Interviewer: The target is a cupin domain-containing protein: MIKKKNEMVTSVREKMRGGNGSVLATSLMDEGTIAHCRLFSELKLEKGCSIGQHDHVNETEYYLITGGQGIVTEADGEKTVSAGDLVITGGGASHAIRNEGDEPLTFIALIILD

The starting antibody Fv, numbered sequentially along its heavy chain (HC) and light chain (LC), is: VH: EVQLVQSGAEVKKPGSSVKVSCKASGGIFSSHDDSWVRQAPGQGLEWMGGIDYIFGTTNYAQKFQGRVTITADESTSTAYMELSSLRSEDTAVYYCARKGFLPEDEPSWGQGTLVTVSS VL: NFMLTQPHSVSESPGKTVTISCTRSSGDIGRSKVYWYQQRPGSAPTTVIYRDDKRPSGVPDRFSGSIDSSSNSASLTISGLKTEDEADYYCQSDDSNLVLWVFGGGTKLTVL

The two are predicted to dock like this:
């Protein structure tokens, strides 16, 4: 089975998790089609946009960075991420991510329930 | 299966505010979206606003922008809707409604809360 | 913004089949999901169809939902009508951002 890009739904999420600006979310699979998976989407943040700080309890969120550069805020401080990097947040830990660069920040977001 | 239990009926004066609660019994609170819907006597269903817990966003119908505030308390599995500057035309039954996104997460409705606005 | 248009009322005899339409005024109905709610007098709504064509537990298989992209509409079909099916029926869908809910005006089903 191949799902073509033009069959995927894109939506705009304003001030996601109390962040700044917009997040463009493209659903890679229809909701409820992957067992134990709450989110499987490509997220795009233009310059100045962010996802605010939030926790992941009874789940793990993975960000696989596919383009641009981002700044991830974890409990112990800020960290720069770039294409190929994997951000892993679960077990009650929290994170935020923002794009201060000139290029769009893109990543695959996956949430798996415990 | 998740049950949504709302707070009891209220009688309010014009110009005041009302805060209706919606407590989820069972289920993972953050795996669903919650919406608030009202129904005036003899009328249809009218969406007021909702919380998307996956993306952590709150959205309101334009008609209610500036008068409605929707919040949630994860520690008590309770969502709230507060409507301010009440008018007689705000007399309605107020419902919370929950949509799940997993195949096993069937949608559900609260029992409704009658809010009567009268002098 | 868009509207969902339903007939004001429909009626049919027990044992027969009805179809209630829900036409979207703008934007592709296939880019969102359609929900159908049943409301009996004095009661809260209950869901009879979710995400276009899925039935919750306890909803009889004589209830079915469908999408027609060519007419930009959704349909609720109830076969083998019973007097207990007499209720108001509402369709609901999302805007193009999948964020804002829009309800149809509701359809009163009478079973004679």
């Amino acid at each position: 089975m191949i799902k073509k890009k033009n069959e995927m739904v894109t939506s705009v999420r304003e001030k996601m998790r109390g962040g700044n600006g917009s997040v463009l979310a493209t659903s890679l699979m229809d909701e409820g089609t992957i067992a134990h998976c709450r989110l499987f989407s490509e997220l795009k943040l233009e310059k100045g946009c962010s996802i605010g700080q939030h926790d992941h309890v009874n789940e793990t969120e993975y960000y696989l960075i596919t383009g641009g550069q981002g700044i991830v805020t974890e409990a112990d401080g800020e960290k720069t991420v770039s294409a190929g990097d994997l951000v892993i947040t679960g077990g009650g830990a929290s994170h935020a991510i923002r794009n201060e660069g000139d290029e769009p920040l893109t990543f695959i977001a996956l949430i798996i329930l415990d | 299966e998740v049950q949504l239990v709302q707070s009891g009926a209220e009688v309010k004066k014009p110009g005041s505010s009302v805060k209706v609660s919606c407590k989820a019994s069972g289920g993972i609170f953050s795996s669903h979206d919650d919406s608030w819907v009202r129904q005036a006597p003899g009328q249809g269903l009218e969406w007021m606003g909702g919380i998307d817990y996956i993306f952590g966003t709150t959205n309101y119908a334009q008609k209610f922008q500036g008068r409605v505030t929707i919040t949630a308390d994860e520690s008590t599995s309770t969502a709230y809707m507060e409507l301010s500057s009440l008018r007689s035309e705000d007399t309605a039954v107020y419902y919370c409604a929950r949509k799940g996104f997993l195949p096993e997460d069937e949608p559900s409705w609260g029992q409704g809360t009658l809010v009567t606005v009268s002098s | 913004n868009f509207m969902l248009t339903q007939p004001h009322s429909v009626s049919e005899s027990p044992g027969k089949t009805v179809t209630i339409s829900c036409t979207r005024s703008s934007g592709d109905i296939g880019r969102s999901k359609v929900y159908w709610y049943q409301q009996r007098p004095g009661s809260a709504p209950t869901t009879v169809i979710y995400r276009d064509d899925k039935r919750p537990s306890g909803v009889p298989d004589r209830f079915s939902g469908s999408i027609d992209s060519s007419s930009n509409s959704a349909s609720l079909t109830i076969s083998g009508l019973k007097t207990e099916d007499e209720a108001d029926y509402y369709c609901q869908s999302d805007d193009s951002n999948l964020v804002l809910w829009v309800f149809g005006g509701g359809t009163k089903l009478t079973v004679l």

Designer: All the complexes are modeled, so structures and binding outcomes alike are predictions, not measurements.

Interviewer: What does LC V99G, in CDR-L3, do?

Designer: It is expected to hurt badly. LC Val99 only grazes target Arg13, yet with glycine the antibody has no reliable placement. So slight a contact hardly explains that; perhaps valine also supports the loop's shape.

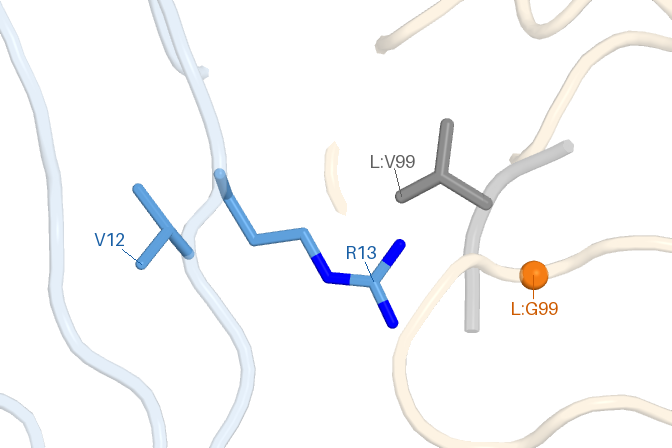
LC V99G is shown with the old side chain in gray, the new residue in orange, and target Val12 and Arg13 in blue. The close-ups each come from a single predicted structure, whose polar contacts are dashed; the discussion ignores those that don't recur across predictions.

Interviewer: And LC R31L, in CDR-L1?

Designer: That is expected to help, and the mutant becomes the current lead. Arginine hydrogen-bonds to the backbone of target Asn6, whereas leucine rests against target Glu7 and Val9. Nonpolar packing seems to suit this patch, even though HC Phe101 loses its contact with target Glu31.

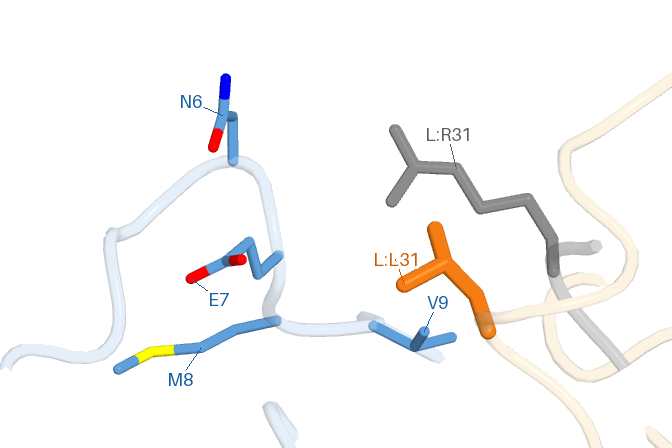
LC R31L is shown beside target Asn6, Glu7, Met8 and Val9.

Interviewer: How does HC Y53H/F55Q, in CDR-H2, fare?

Designer: The pair is expected to hurt severely. In the current lead, HC Tyr53 hydrogen-bonds through its backbone to target Arg17, and HC Phe55 nestles among target Arg13, Met16, Ala25 and Leu39. The mutant has no dependable docked position. Polar glutamine may suit that largely hydrophobic pocket poorly, but the histidine could share the blame.

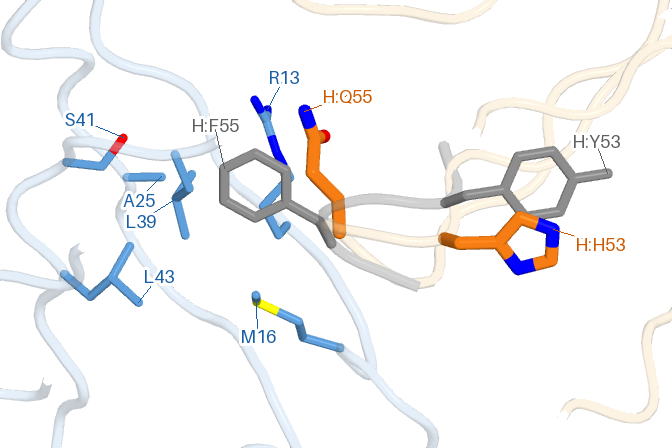
HC Y53H/F55Q is shown with target Arg13, Met16, Ala25 and Leu39.

Interviewer: What about LC V99I?

Designer: It is expected to hurt. In the current lead, LC Val99 lies against target Arg13, but isoleucine keeps no stable target contact. New hydrogen bonds elsewhere, to target Arg38 and Glu31, do not compensate. Possibly the extra bulk fits the loop poorly.

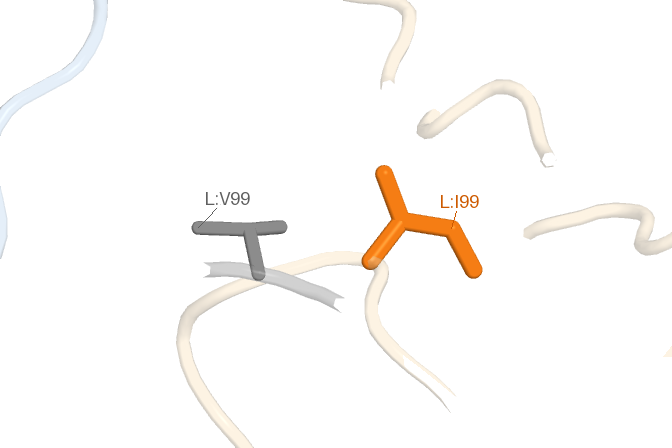
LC V99I is shown with the old binder laid onto the new pose.

Interviewer: And HC F55L/L102G, spanning CDR-H2 and CDR-H3?

Designer: Together they are expected to hurt greatly. They remove the aromatic ring from the pocket and the HC Leu102 side chain that touches target Leu113, and no convincing pose emerges. Lost hydrophobic packing is a plausible cause, though neither substitution is isolated.

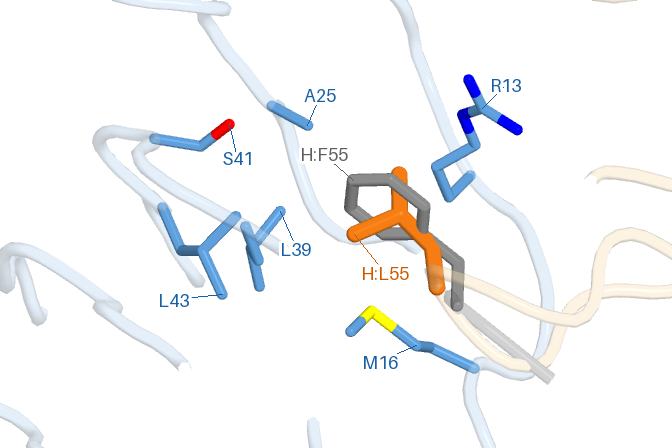
HC F55L is shown among target Arg13, Met16, Ala25 and Leu39.

Interviewer: What happens with LC S96L/N97Q, in CDR-L3?

Designer: This pair is expected to help, and both join the current lead. The original residues only skim the target strand around Val9 to Ser11. LC Leu96 now presses against target Val9, while LC Gln97 still only brushes the strand. Target Glu31 also regains its contact with HC Phe101 and accepts a backbone hydrogen bond from LC Arg51. Covering the target valine may be useful, but the gain belongs to the pair.

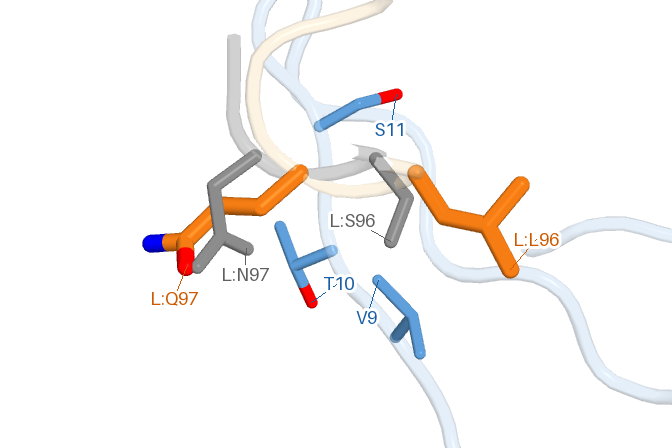
LC S96L/N97Q is shown along target Val9, Thr10 and Ser11.

Interviewer: How about LC R51K, in CDR-L2?

Designer: It is expected to make little difference, so arginine stays. Lysine gives up the hydrogen bond to target Glu31 and scarcely reaches target Gly32. Elsewhere, HC Leu102 gains packing against target His36 and Leu113, while HC Thr57 and HC Phe101 each lose some. These shifts may roughly cancel.

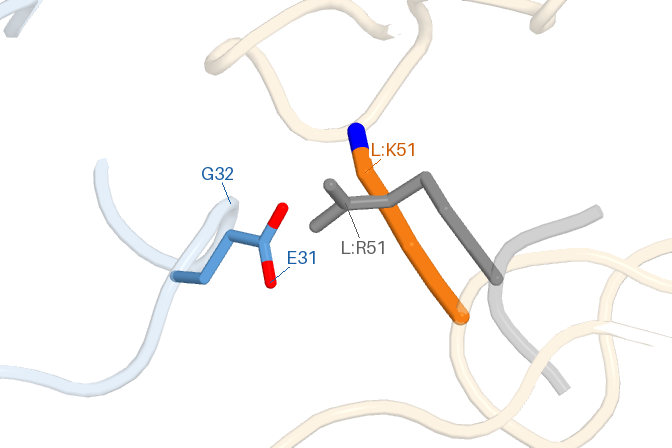
LC R51K is shown near target Glu31 and Gly32.

Interviewer: What of HC F55E/F101D?

Designer: That combination is expected to hurt heavily. HC Glu55 forms salt bridges with target Arg13 and Arg17 but loses the ring's contacts with target Met16, Ala25 and Leu39. In CDR-H3, HC Phe101 lies against target Glu31, Cys37 and Arg38, whereas aspartate finds no lasting partner. The antibody also docks differently. Charge pairing apparently cannot replace what the two rings provide.

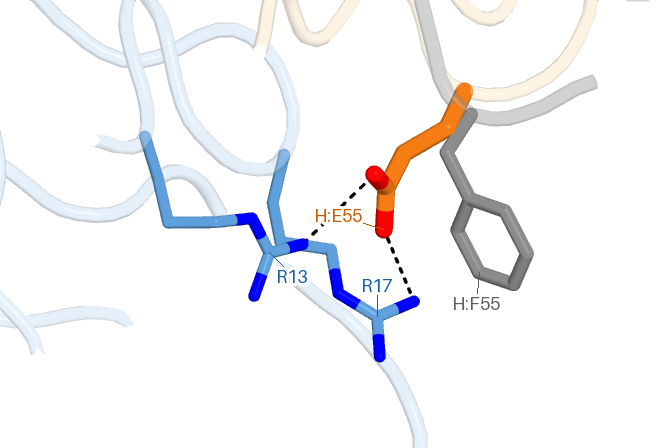
HC F55E is shown with target Arg13 and Arg17, the old binder laid onto the new pose.

Interviewer: And HC I54Q, in CDR-H2?

Designer: Glutamine is expected to hurt here. The backbone hydrogen bond to target Arg17 survives, but isoleucine's packing against target Arg38 and Leu39 gives way to a hydrogen bond with the Arg38 backbone. That bond probably does not repay the lost nonpolar contact and the cost of taking an amide out of water.

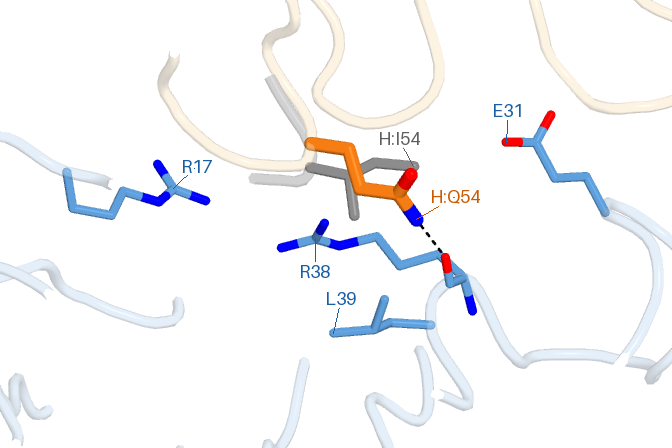
HC I54Q is shown with target Arg17, Glu31, Arg38 and Leu39.

Interviewer: What does HC F55Y/F101S do?

Designer: It is expected to help, and this mutant becomes the current lead. HC Tyr55 keeps phenylalanine's pocket contacts and adds a hydrogen bond to target Ser41. HC Ser101 trades aromatic packing for a backbone-to-backbone hydrogen bond with target Gly32, and neighboring HC Leu102 gains contact with target His36 and Cys37. HC Ser31 now touches target Arg38 in place of HC Ile54, while LC Arg51 loses its bond to target Glu31. The tyrosine hydroxyl, a resettled CDR-H3 or both could account for the gain.

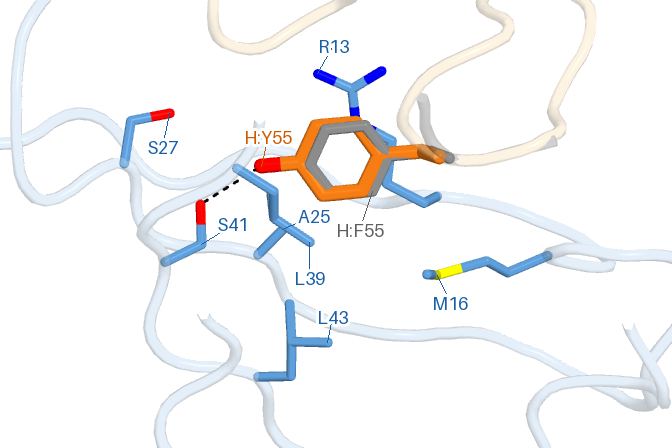
HC F55Y is shown among target Arg13, Met16, Ala25, Leu39 and Ser41.

Interviewer: How does LC V99G fare on this background?

Designer: Again it is expected to hurt badly. Valine's contact with target Arg13 disappears, and glycine makes no consistent replacement. HC Pro103 also parts from target Ala35, and LC Leu31 from target Glu7, suggesting that valine helps position the surrounding loops.

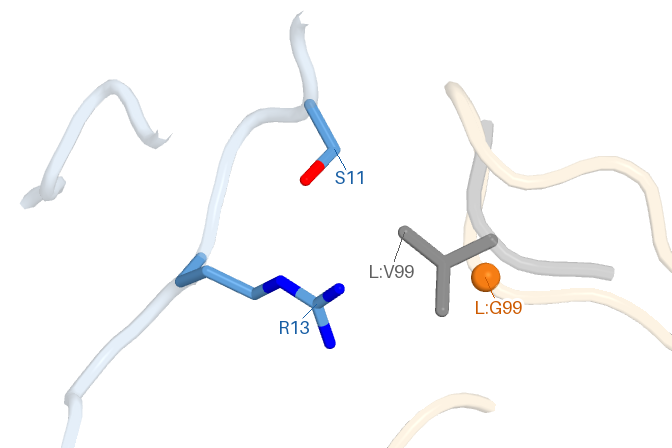
LC V99G is shown near target Ser11 and Arg13.

Interviewer: And LC L96K?

Designer: The expected effect is neutral, so leucine remains. Lysine still lies against target Val9, presumably through its hydrocarbon stem, and adds a salt bridge to target Glu31. The cost of desolvating and ordering a flexible, charged side chain may offset that bridge.

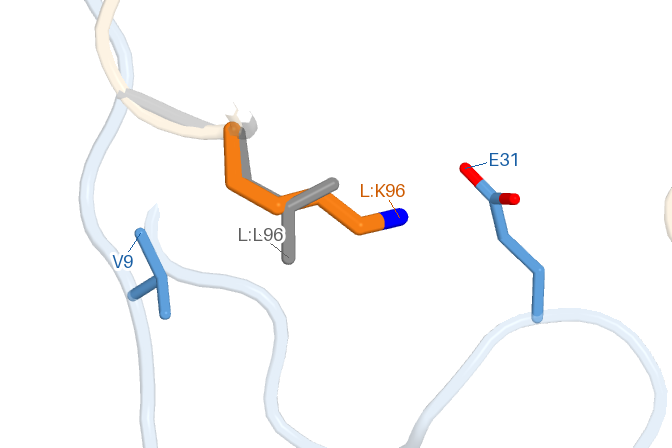
LC L96K is shown with target Val9 and Glu31.

Interviewer: What about HC G56Q/T57S, in CDR-H2?

Designer: These are expected to hurt a great deal. HC Gln56 retains the backbone hydrogen bond with target Arg17 and adds packing there, but HC Ser57 loses threonine's contact with target Met16, keeping only Arg13. HC Ser30 and HC Ser31 also let go of target Arg38, and HC Leu102 of target Cys37. The loop may need glycine's backbone freedom, threonine's methyl group or both.

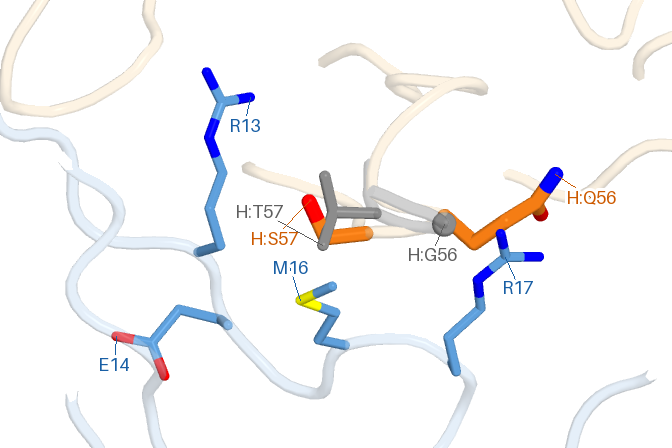
HC G56Q/T57S is shown beside target Arg13, Glu14, Met16 and Arg17.

Interviewer: What happens with HC Y55W?

Designer: Tryptophan is expected to hurt severely. It keeps the pocket contacts and reaches target Leu43, but loses the hydrogen bond to target Ser41. Phenylalanine lacks that bond too, so bulk may be part of the problem. Consistent with a displaced fit, CDR-H1 loses its contacts with target Arg38, and HC Leu102 separates from target His36.

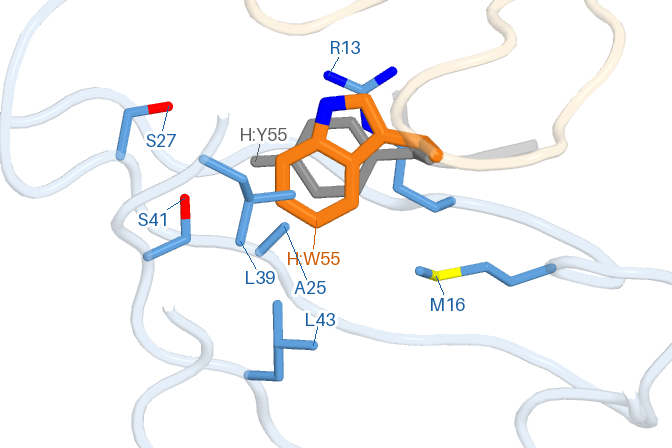
HC Y55W is shown among target Arg13, Met16, Leu39, Ser41 and Leu43.

Interviewer: And HC Y55F/L102N?

Designer: That pair is expected to hurt. Phenylalanine stays in the pocket without the bond to target Ser41. HC Leu102 lies against target His36, Cys37, Arg38 and Leu113, while asparagine holds none of them steadily, and its neighbors HC Ser101 and HC Pro103 lose contacts too. CDR-H3 seems to loosen, although the two substitutions' effects cannot be separated.

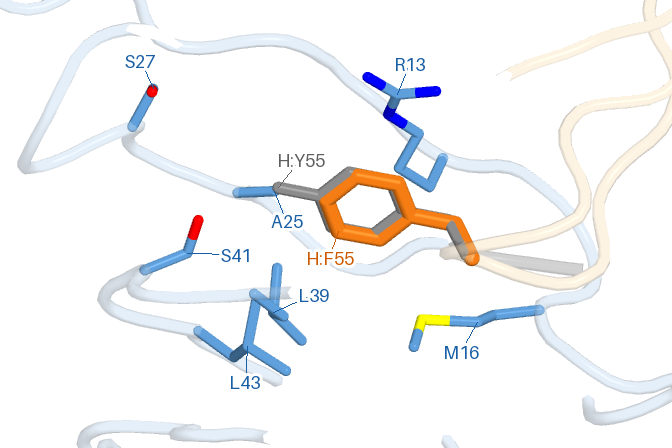
HC Y55F is shown among target Arg13, Met16, Ala25, Leu39 and Ser41.

Interviewer: Which mutant ranks highest overall?

Designer: The one carrying LC R31L/S96L/N97Q and HC F55Y/F101S, which is predicted to bind far better than the start, with a confidently modeled interface: VH: EVQLVQSGAEVKKPGSSVKVSCKASGGIFSSHDDSWVRQAPGQGLEWMGGIDYIYGTTNYAQKFQGRVTITADESTSTAYMELSSLRSEDTAVYYCARKGSLPEDEPSWGQGTLVTVSS VL: NFMLTQPHSVSESPGKTVTISCTRSSGDIGLSKVYWYQQRPGSAPTTVIYRDDKRPSGVPDRFSGSIDSSSNSASLTISGLKTEDEADYYCQSDDLQLVLWVFGGGTKLTVL

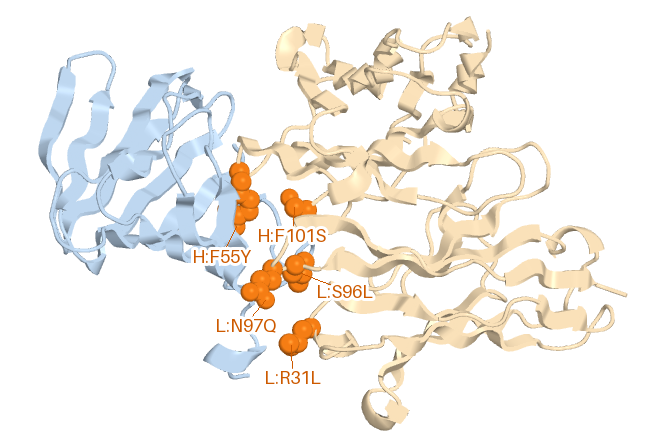
The whole final complex is shown with the target in pale blue, the binder in pale orange and the side chains that differ from the start as orange spheres.

Interviewer: So what does this target want from a binder?

Designer: The predictions favor a CDR-H2 anchored by a six-membered aromatic ring at HC 55, among target Arg13, Met16, Ala25 and Leu39. The best combination has tyrosine there, reaching target Ser41, together with serine at HC 101. Around that anchor, HC Asp52 forms a salt bridge with target Arg13, and the loop's backbone hydrogen-bonds to target Arg17.

They also favor nonpolar support: HC Ile54 against target Leu39, HC Leu102 and HC Pro103 over the target stretch from Gly32 to Arg38, and valine at LC 99 beside target Arg13. Near target Glu7 and Val9, leucine suits LC 31, while LC 96 takes leucine or lysine about equally well.

They disfavor tryptophan at HC 55, glutamine at HC 54, and glycine or isoleucine at LC 99. On the evidence of paired substitutions only, they also argue against a nonaromatic HC 55, glycine or asparagine at HC 102, and replacing HC Gly56 and HC Thr57 together. Above all, they discourage giving up snug hydrophobic packing at HC 54 and HC 55 merely to gain a hydrogen bond or salt bridge.